The surface that the binder covered was a patch of strands on the target, oily across much of its middle and dotted with charged side chains in the loops around it. The target was a cytoplasmic protein from Actinomycetes, and the sequence below may be only one domain of it.

Target sequence: MLEYTDAPGDRTTEHEHPDSVMVTLSSFRRRLHAGDAYRDVDLPTGLARWLPAQRHSGENIGDTASHALFVELKDGGPARPDEARLGPE

The binder was a minibinder of 89 residues, and every edit described here traced back to this sequence.

Starting binder sequence: SPEYYVYVDIDLDALKSKDPDVPELLEKAFQVLLKEALKESGGSTIHVVFKFTDGDGKVTTYEGEVKNDEDSAKEFVKKLSDVKIKLKN

Structure prediction before any mutation:
């Protein structure tokens, strides 16, 4: 589980993240980049939203802080009881 | 043996927020996560392992099988919510 915060105008570099559930702890507005495309999203506080594994970058384009928790799936798949995609190796 | 495994690790020490709504929001997140995992399993019963690590480094593991019905997922998540409440103090 990760806790993320930023301020208006802050940007993240392009990165990969695993399958996760985002839980919003503030209301904020973000611009999400994937390659040459982008989309703007308004995120209300108290939202729980599934985020499939993807590569992206983001920017706080609102006037409030971003604040969220990310509950990451360490492993999910066919019967592999002793391995995780993002777990210990 | 289960055909699909899901592993989730929750580090409670990484959580900085003291928002009293966090336990309920995490419950919603876990329900969302299990619903999506059941979709990816093709509706098959999944084997689920949640590990909670508190600020003292104590690990509590919750493990079970979740069937593709809403009651099964809710019952599993209810057990997790009781633990989260105790561990956040």
């Amino acid at each position: 589980m990760l806790e993320y915060t930023d301020a208006p105008g802050d940007r993240t570099t392009e990165h990969e993240h695993p399958d996760s559930v985002m839980v919003t702890l503030s209301s904020f507005r973000r611009r999400l980049h994937a390659g040459d495309a982008y989309r703007d999203v308004d995120l209300p506080t108290g939202l729980a939203r599934w985020l499939p594994a993807q590569r992206h970058s983001g920017e706080n384009i609102g006037d409030t802080a971003s604040h969220a928790l990310f509950v990451e799936l360490k492993d999910g798949g066919p019967a592999r009881p002793d391995e995780a995609r993002l777990g210990p190796e | 043996s289960p055909e699909y495994y899901v592993y989730v690790d929750i580090d409670l020490d990484a959580l900085k927020s003291k928002d009293p709504d966090v336990p309920e929001l995490l419950e919603k997140a876990f329900q969302v996560l299990l619903k999506e995992a059941l979709k990816e399993s093709g509706g098959s019963t999944i084997h689920v392992v949640f590990k909670f690590t508190d600020g003292d480094g104590k690990v509590t593991t919750y493990e079970g099988e979740v069937k593709n019905d809403e009651d099964s997922a809710k019952e599993f998540v209810k057990k997790l919510s009781d633990v989260k409440i105790k561990l956040k103090n």

The starting binder met the target through its first strand, the loop after it, and its first helix. On the strand, the backbones of Y7 and D9 hydrogen-bonded to the backbones of the target's K74 and M1, while V6 rested against the target's L73. In the loop, the backbones of K16 and S17 hydrogen-bonded to the target's E3. The helix laid L25, A29, F30, V32 and L33 over the target's V21, V23, V71 and their neighbors, and the side chain of K28 reached the backbone of the target's G46. Nothing here was measured: the structures and the effects on binding alike were a structure prediction model's guesses, presumably reasonable ones. Each step made one edit to the running best, which changed only when an edit was predicted to improve it.

The first step was Y5W, on the binder's first strand. Y5 had only grazed the target's D75, G76 and G77, at the margin of the interface. The modelled interface with the target after Y5W was plausibly as stable as before, so the starting design remained the running best. W5 still brushed the target's G76 and G77 and no longer reached D75. One large aromatic ring had replaced another, and with so little contact at stake, a small effect seems natural.

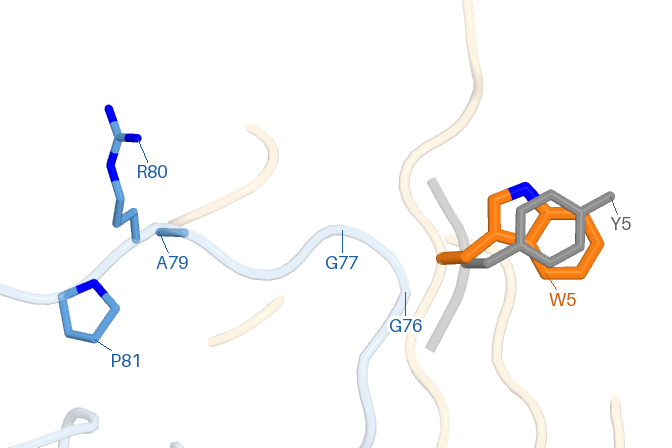
Y5W, with the old side chain in gray, the new one in orange and the target's residues, among them G76, G77 and R80, in blue. Here and below, any dashes link polar atoms that lie close in one sampled model; the discussion ignores those that don't recur across predictions.

Next came D9S, further along the same strand. D9 shared a backbone-to-backbone hydrogen bond with the target's M1, and its side chain lay against the target's K74. The predicted outcome of D9S was no real change in binding to the target, and the edit was not carried forward. S9 kept just a light touch on M1, and elsewhere the binder's K28 lost its hydrogen bond to the backbone of the target's G46. The contacts lost would suggest some harm, so they do not explain the even result.

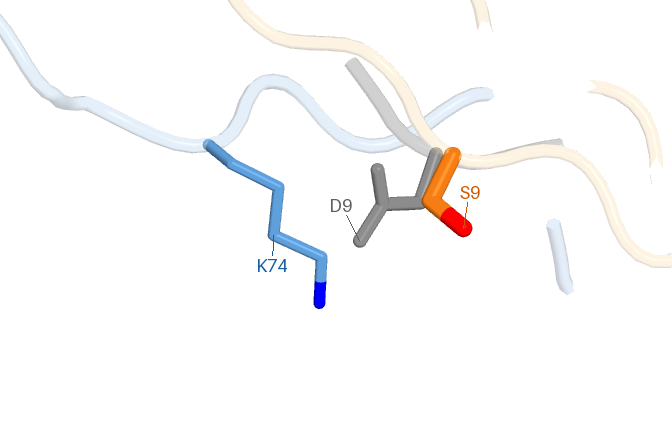
D9S, shown beside the target's K74.

The following step, S17T, fell in the loop leading to the helix. The backbone of S17 hydrogen-bonded to the target's E3, but its small side chain added no lasting contact of its own. S17T: a better binder, by a large predicted margin, and it became the running best. T17 kept the backbone hydrogen bond to E3, and its side chain now rested against both E3 and L25 of the target. The likely reason is the extra methyl group, which gave the loop a little more surface to press on the target without giving up the hydrogen bond.

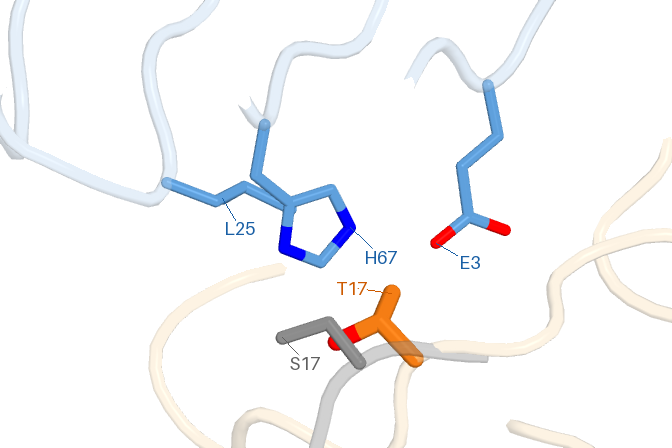
S17T, shown with the target's E3, L25 and H67.

With T17 in place, the next edit was V22R, near the start of the binder's first helix. V22 sat against the target's L25 and L69, two oily side chains. Per the model, V22R probably lowered affinity for the target, and by a lot, so the running best stayed as it was. The model did not settle on a trustworthy placement for this variant, which leaves no new contacts to read. A long, charged side chain was probably a poor match for a spot that had held a small oily one between two leucines.

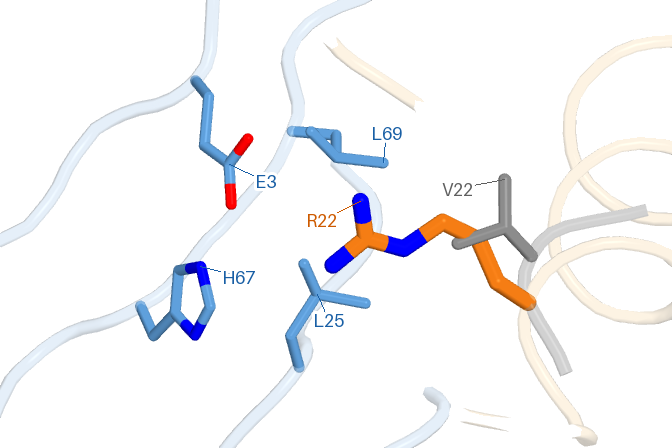
V22R, shown with the target's E3, L25, H67 and L69.

A29F came next, one helical stretch further on. A29 was a small side chain resting against the target's V21, in the middle of the helix's contact with the strands. Looking at A29F, the predicted binding verdict was strongly unfavorable, and A29 was kept. Again the pose was too uncertain to say what F29 touched. Its ring is oily, as the surroundings are, so size is the more likely problem: there may have been no room for it where an alanine had fitted.

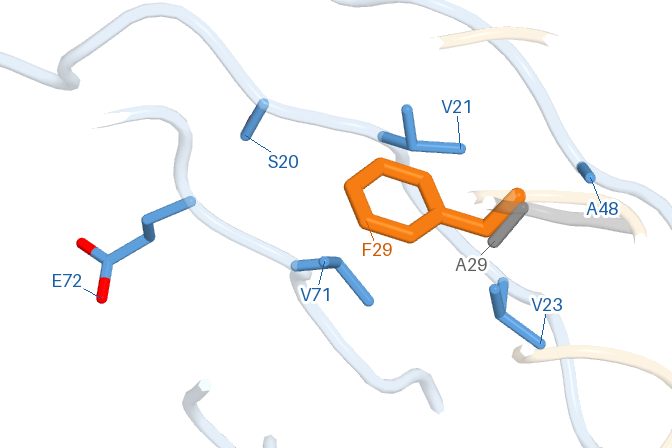
A29F, with the variant laid onto the earlier design's pose, near the target's V21, V23, A48 and V71.

The step after that was E24K, also on the first helix. E24 had no lasting contact with the target. The modelled interface with the target after E24K was plausibly as stable as before, and the running best did not change. K24 found no partner on the target either. Reversing a charge probably matters little where nothing on the other side is close enough to feel it.

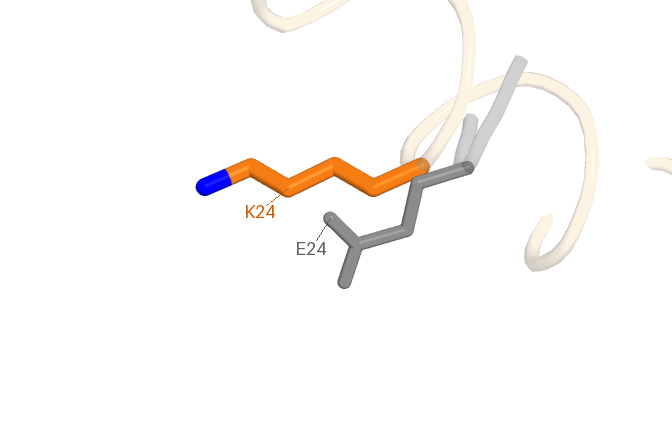
E24K, where no target residue lies close enough to be drawn.

D9Y then returned to the first strand. In the running best, D9 still held its backbone-to-backbone hydrogen bond with the target's M1. The predicted outcome of D9Y was no real change in binding to the target, so D9 stayed. Y9 kept that hydrogen bond and laid its side chain against the target's K74. Together with D9S, this suggests a position that tolerates side chains of quite different size and charge, perhaps because the side chain contributes little there.

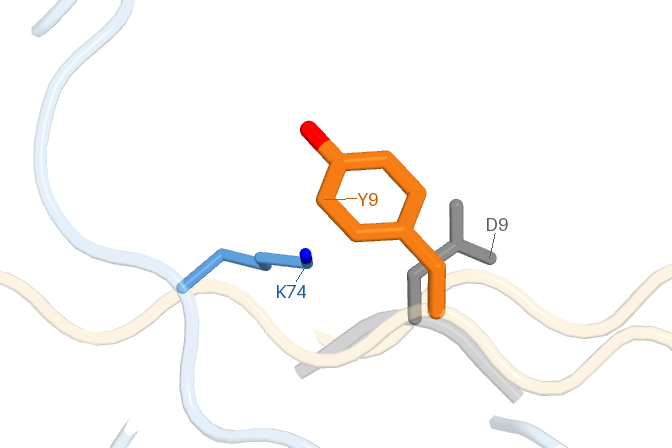
D9Y, shown beside the target's K74.

A29L went back to the middle of the helix, where A29 rested against the target's V21. A29L: a worse binder, by a large predicted margin, and the alanine was kept once more. This time the pose could be read, and L29 touched more than A29 had: V21, M22, V23 and V71 of the target. Around it, the binder's L26 gained the target's L69 and V32 gained A48, while T17 and V22 both lost the target's L25 and K28 lost A48. A count of contacts would not have foretold the result. One reading is that the bulkier side chain won its own contacts by pushing its neighbors out of theirs.

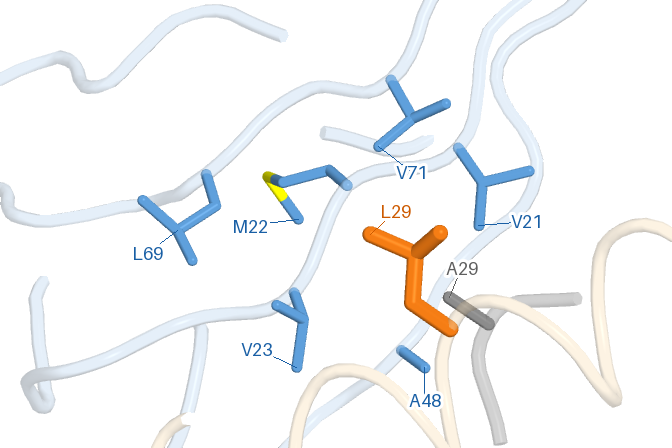
A29L, shown with the target's V21, M22, V23, A48, L69 and V71.

Further down the helix, the next step was E36K. E36 lay against the target's W50, with no partner for its negative charge. Per the model, E36K probably boosted affinity for the target, a plain gain, and the running best now carried S17T+E36K. K36 still lay against W50 and also formed a salt bridge with E89, the last residue of the target chain. Opposite charges attract, so the new lysine probably gained a partner that a glutamate could not have had.

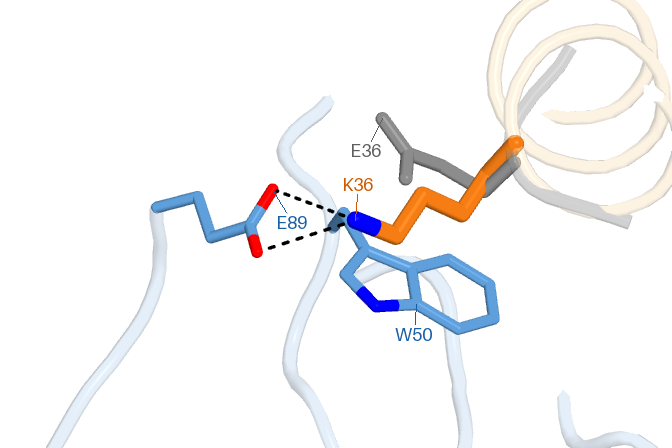
E36K, with the old binder laid onto the new pose, beside the target's W50 and E89.

A14K moved to the loop just ahead of the helix. A14 had no lasting contact with the target. Looking at A14K, the predicted binding verdict was neutral, and the running best was left alone. K14 came just near enough to brush the target's E3, while the binder's I10 lost its contact with the target's V71. A lysine near a glutamate might have been expected to help, but so light a touch was probably worth little.

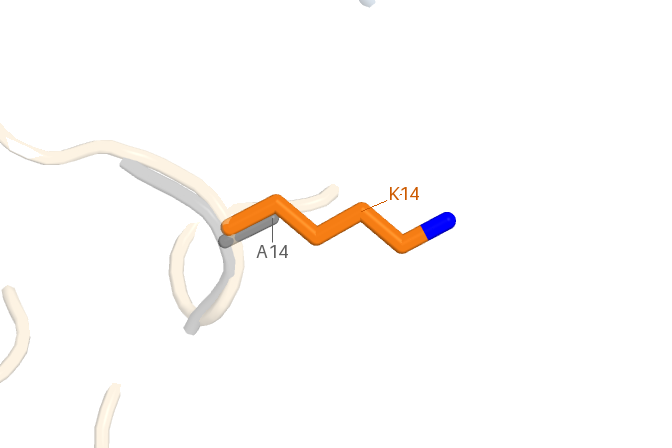
A14K, where no target residue lies close enough to be drawn.

V22W tried a second replacement at V22, which still sat against the target's L25 and L69. The modelled interface with the target after V22W was plausibly much less stable, and V22 was kept. W22 had no lasting contact with the target. Nearby, the binder's L15 and T17 both lost E3 and I10 lost V71, though D9 gained a salt bridge with the target's K74 and L15 reached L69. Tryptophan carries no charge, so charge alone cannot account for both failures here. Bulk can, since arginine and tryptophan are each far larger than valine.

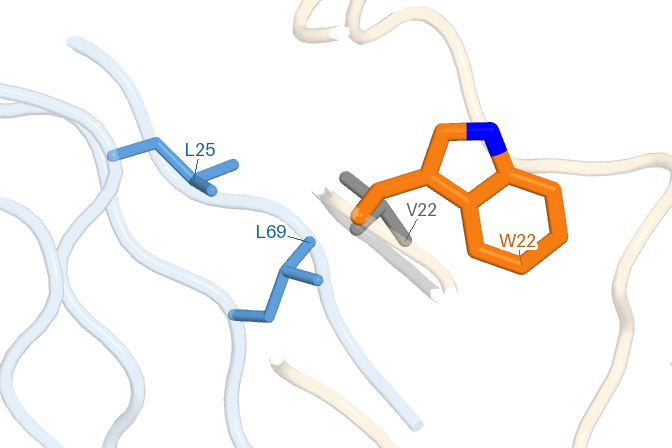
V22W, shown with the target's L25 and L69.

Toward the far end of the helix came E40R. E40 stood close to the target's D19, a like charge, while forming a salt bridge with the target's R80. The predicted outcome of E40R was a plain gain in binding to the target, and the running best became S17T+E36K+E40R. R40 formed salt bridges with D19, D75 and E83 of the target and lay against W50 and R80, though R80 was now the like charge nearby. The binder's Y4 also gained a hydrogen bond to D75, while K28 lost its bond to the backbone of G46. The simplest reason is charge: this corner of the target holds several acids, and a positive side chain probably suits them better than a negative one.

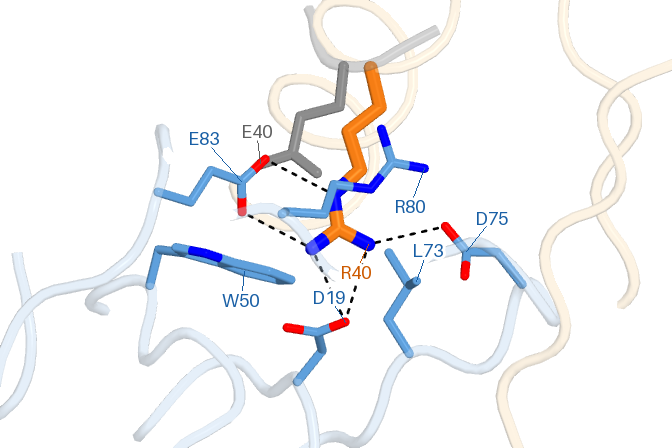
E40R, shown with the target's D19, W50, D75, R80 and E83.

I10M exchanged one oily side chain for another on the first strand. I10 rested against the target's M1 and V71. I10M: no predicted change in binding, so I10 stayed. M10 touched the same two target residues. Elsewhere, the binder's K28 regained its hydrogen bond to the backbone of G46 and its contact with A48, while V32 lost W50. Methionine is similar to isoleucine in size and oiliness, which fits the even result.

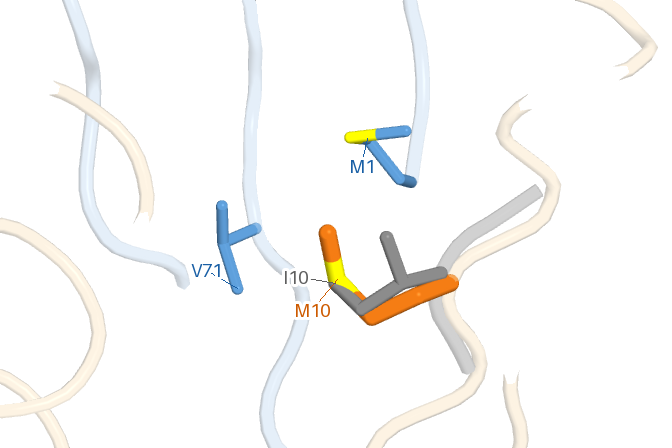
I10M, shown with the target's M1 and V71.

A29V was a third replacement at A29, which still rested against the target's V21. Per the model, A29V probably did not alter affinity for the target, and the running best kept its alanine. V29 touched V21, V23 and V71 of the target, and K28 regained its hydrogen bond to the backbone of G46, but V22 lost L25 and F30 lost V71. Valine is smaller than leucine or phenylalanine, so the three edits together point to a limit on size.

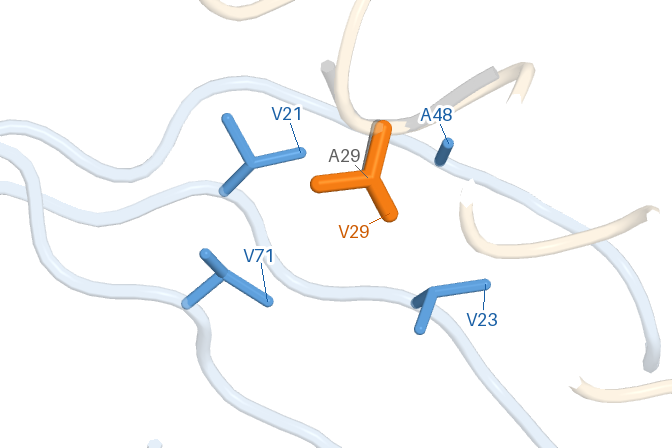
A29V, shown with the target's V21, V23, A48 and V71.

D19N changed the binder's own D19, in the loop before the helix, not the target residue of the same name. The binder's D19 had only skimmed the target's L25. Looking at D19N, the predicted binding verdict was neutral, and the edit was dropped. N19 skimmed L25 in the same way. Removing a charge probably meant little beside an oily residue that was hardly touched.

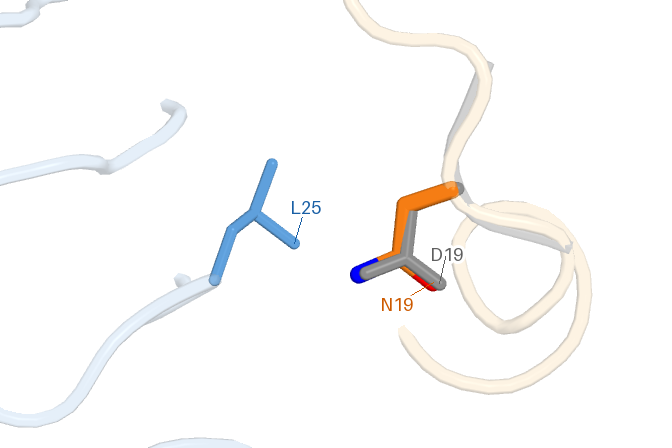
D19N on the binder, shown beside the target's L25.

L15D was made in the same loop. L15 rested against M1 and E3 of the target. The modelled interface with the target after L15D was plausibly less stable, a plain loss, and L15 was retained. D15 had no lasting contact with the target. The backbones of K16 and T17 both lost their hydrogen bonds to E3, and T17's side chain came away from E3 too, although K16 gained a contact there. An acid in place of an oily side chain, near the target's own E3, was probably unwelcome.

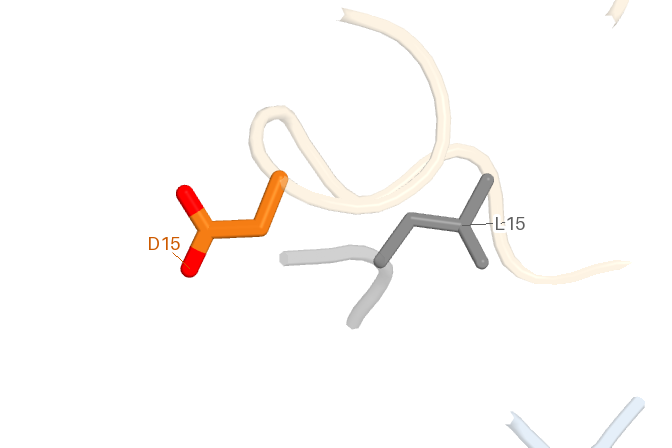
L15D, with the old binder laid onto the new pose, where no target residue lies close enough to be drawn.

The best design was therefore S17T+E36K+E40R, predicted to bind far better than the starting design, with an interface the model placed confidently.

Final binder sequence: SPEYYVYVDIDLDALKTKDPDVPELLEKAFQVLLKKALKRSGGSTIHVVFKFTDGDGKVTTYEGEVKNDEDSAKEFVKKLSDVKIKLKN

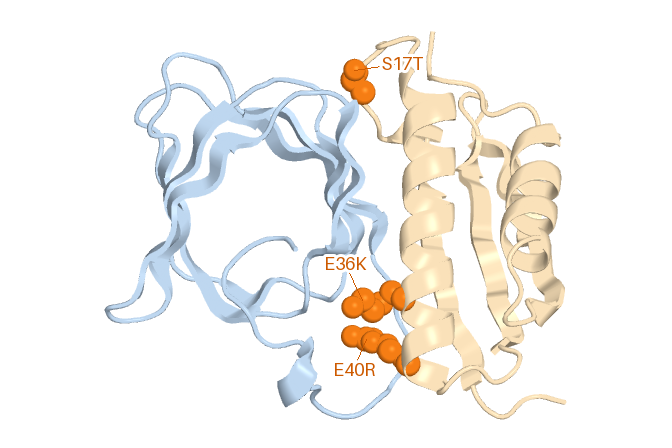
The whole final complex, with the target in pale blue, the binder in pale orange and the side chains of T17, K36 and R40 as orange spheres.

What this target wanted from a binder, as far as the predictions go, was a closely fitted oily center with positive charge toward the far end of the helix. In the center, the predictions favored small side chains at two places. Position 22 called for valine against the target's L25 and L69, and both much larger replacements were predicted to do great harm. Position 29 accepted alanine or valine over V21, but not leucine or phenylalanine, even though leucine made more contacts. The binder's L25, F30, V32 and L33 also covered this oily surface, but they were never varied, so their importance is inferred from contacts alone.

In the loop, the predictions favored threonine over serine at position 17, where it could touch E3 and L25 while its backbone held E3. They favored leucine over aspartate at position 15. Along the helix, they favored lysine at position 36, beside W50 and within reach of E89, and arginine at position 40, among D19, D75 and E83. Each of these four preferences rests on a single comparison, so other side chains might do as well or better.

Positions 5, 9, 10, 14, 19 and 24 hardly responded to the edits tried, which makes them less promising places to look for gains. The things to avoid were bulk at positions 22 and 29, an acid at position 15, and negative charge at positions 36 and 40, where the target offers acids of its own.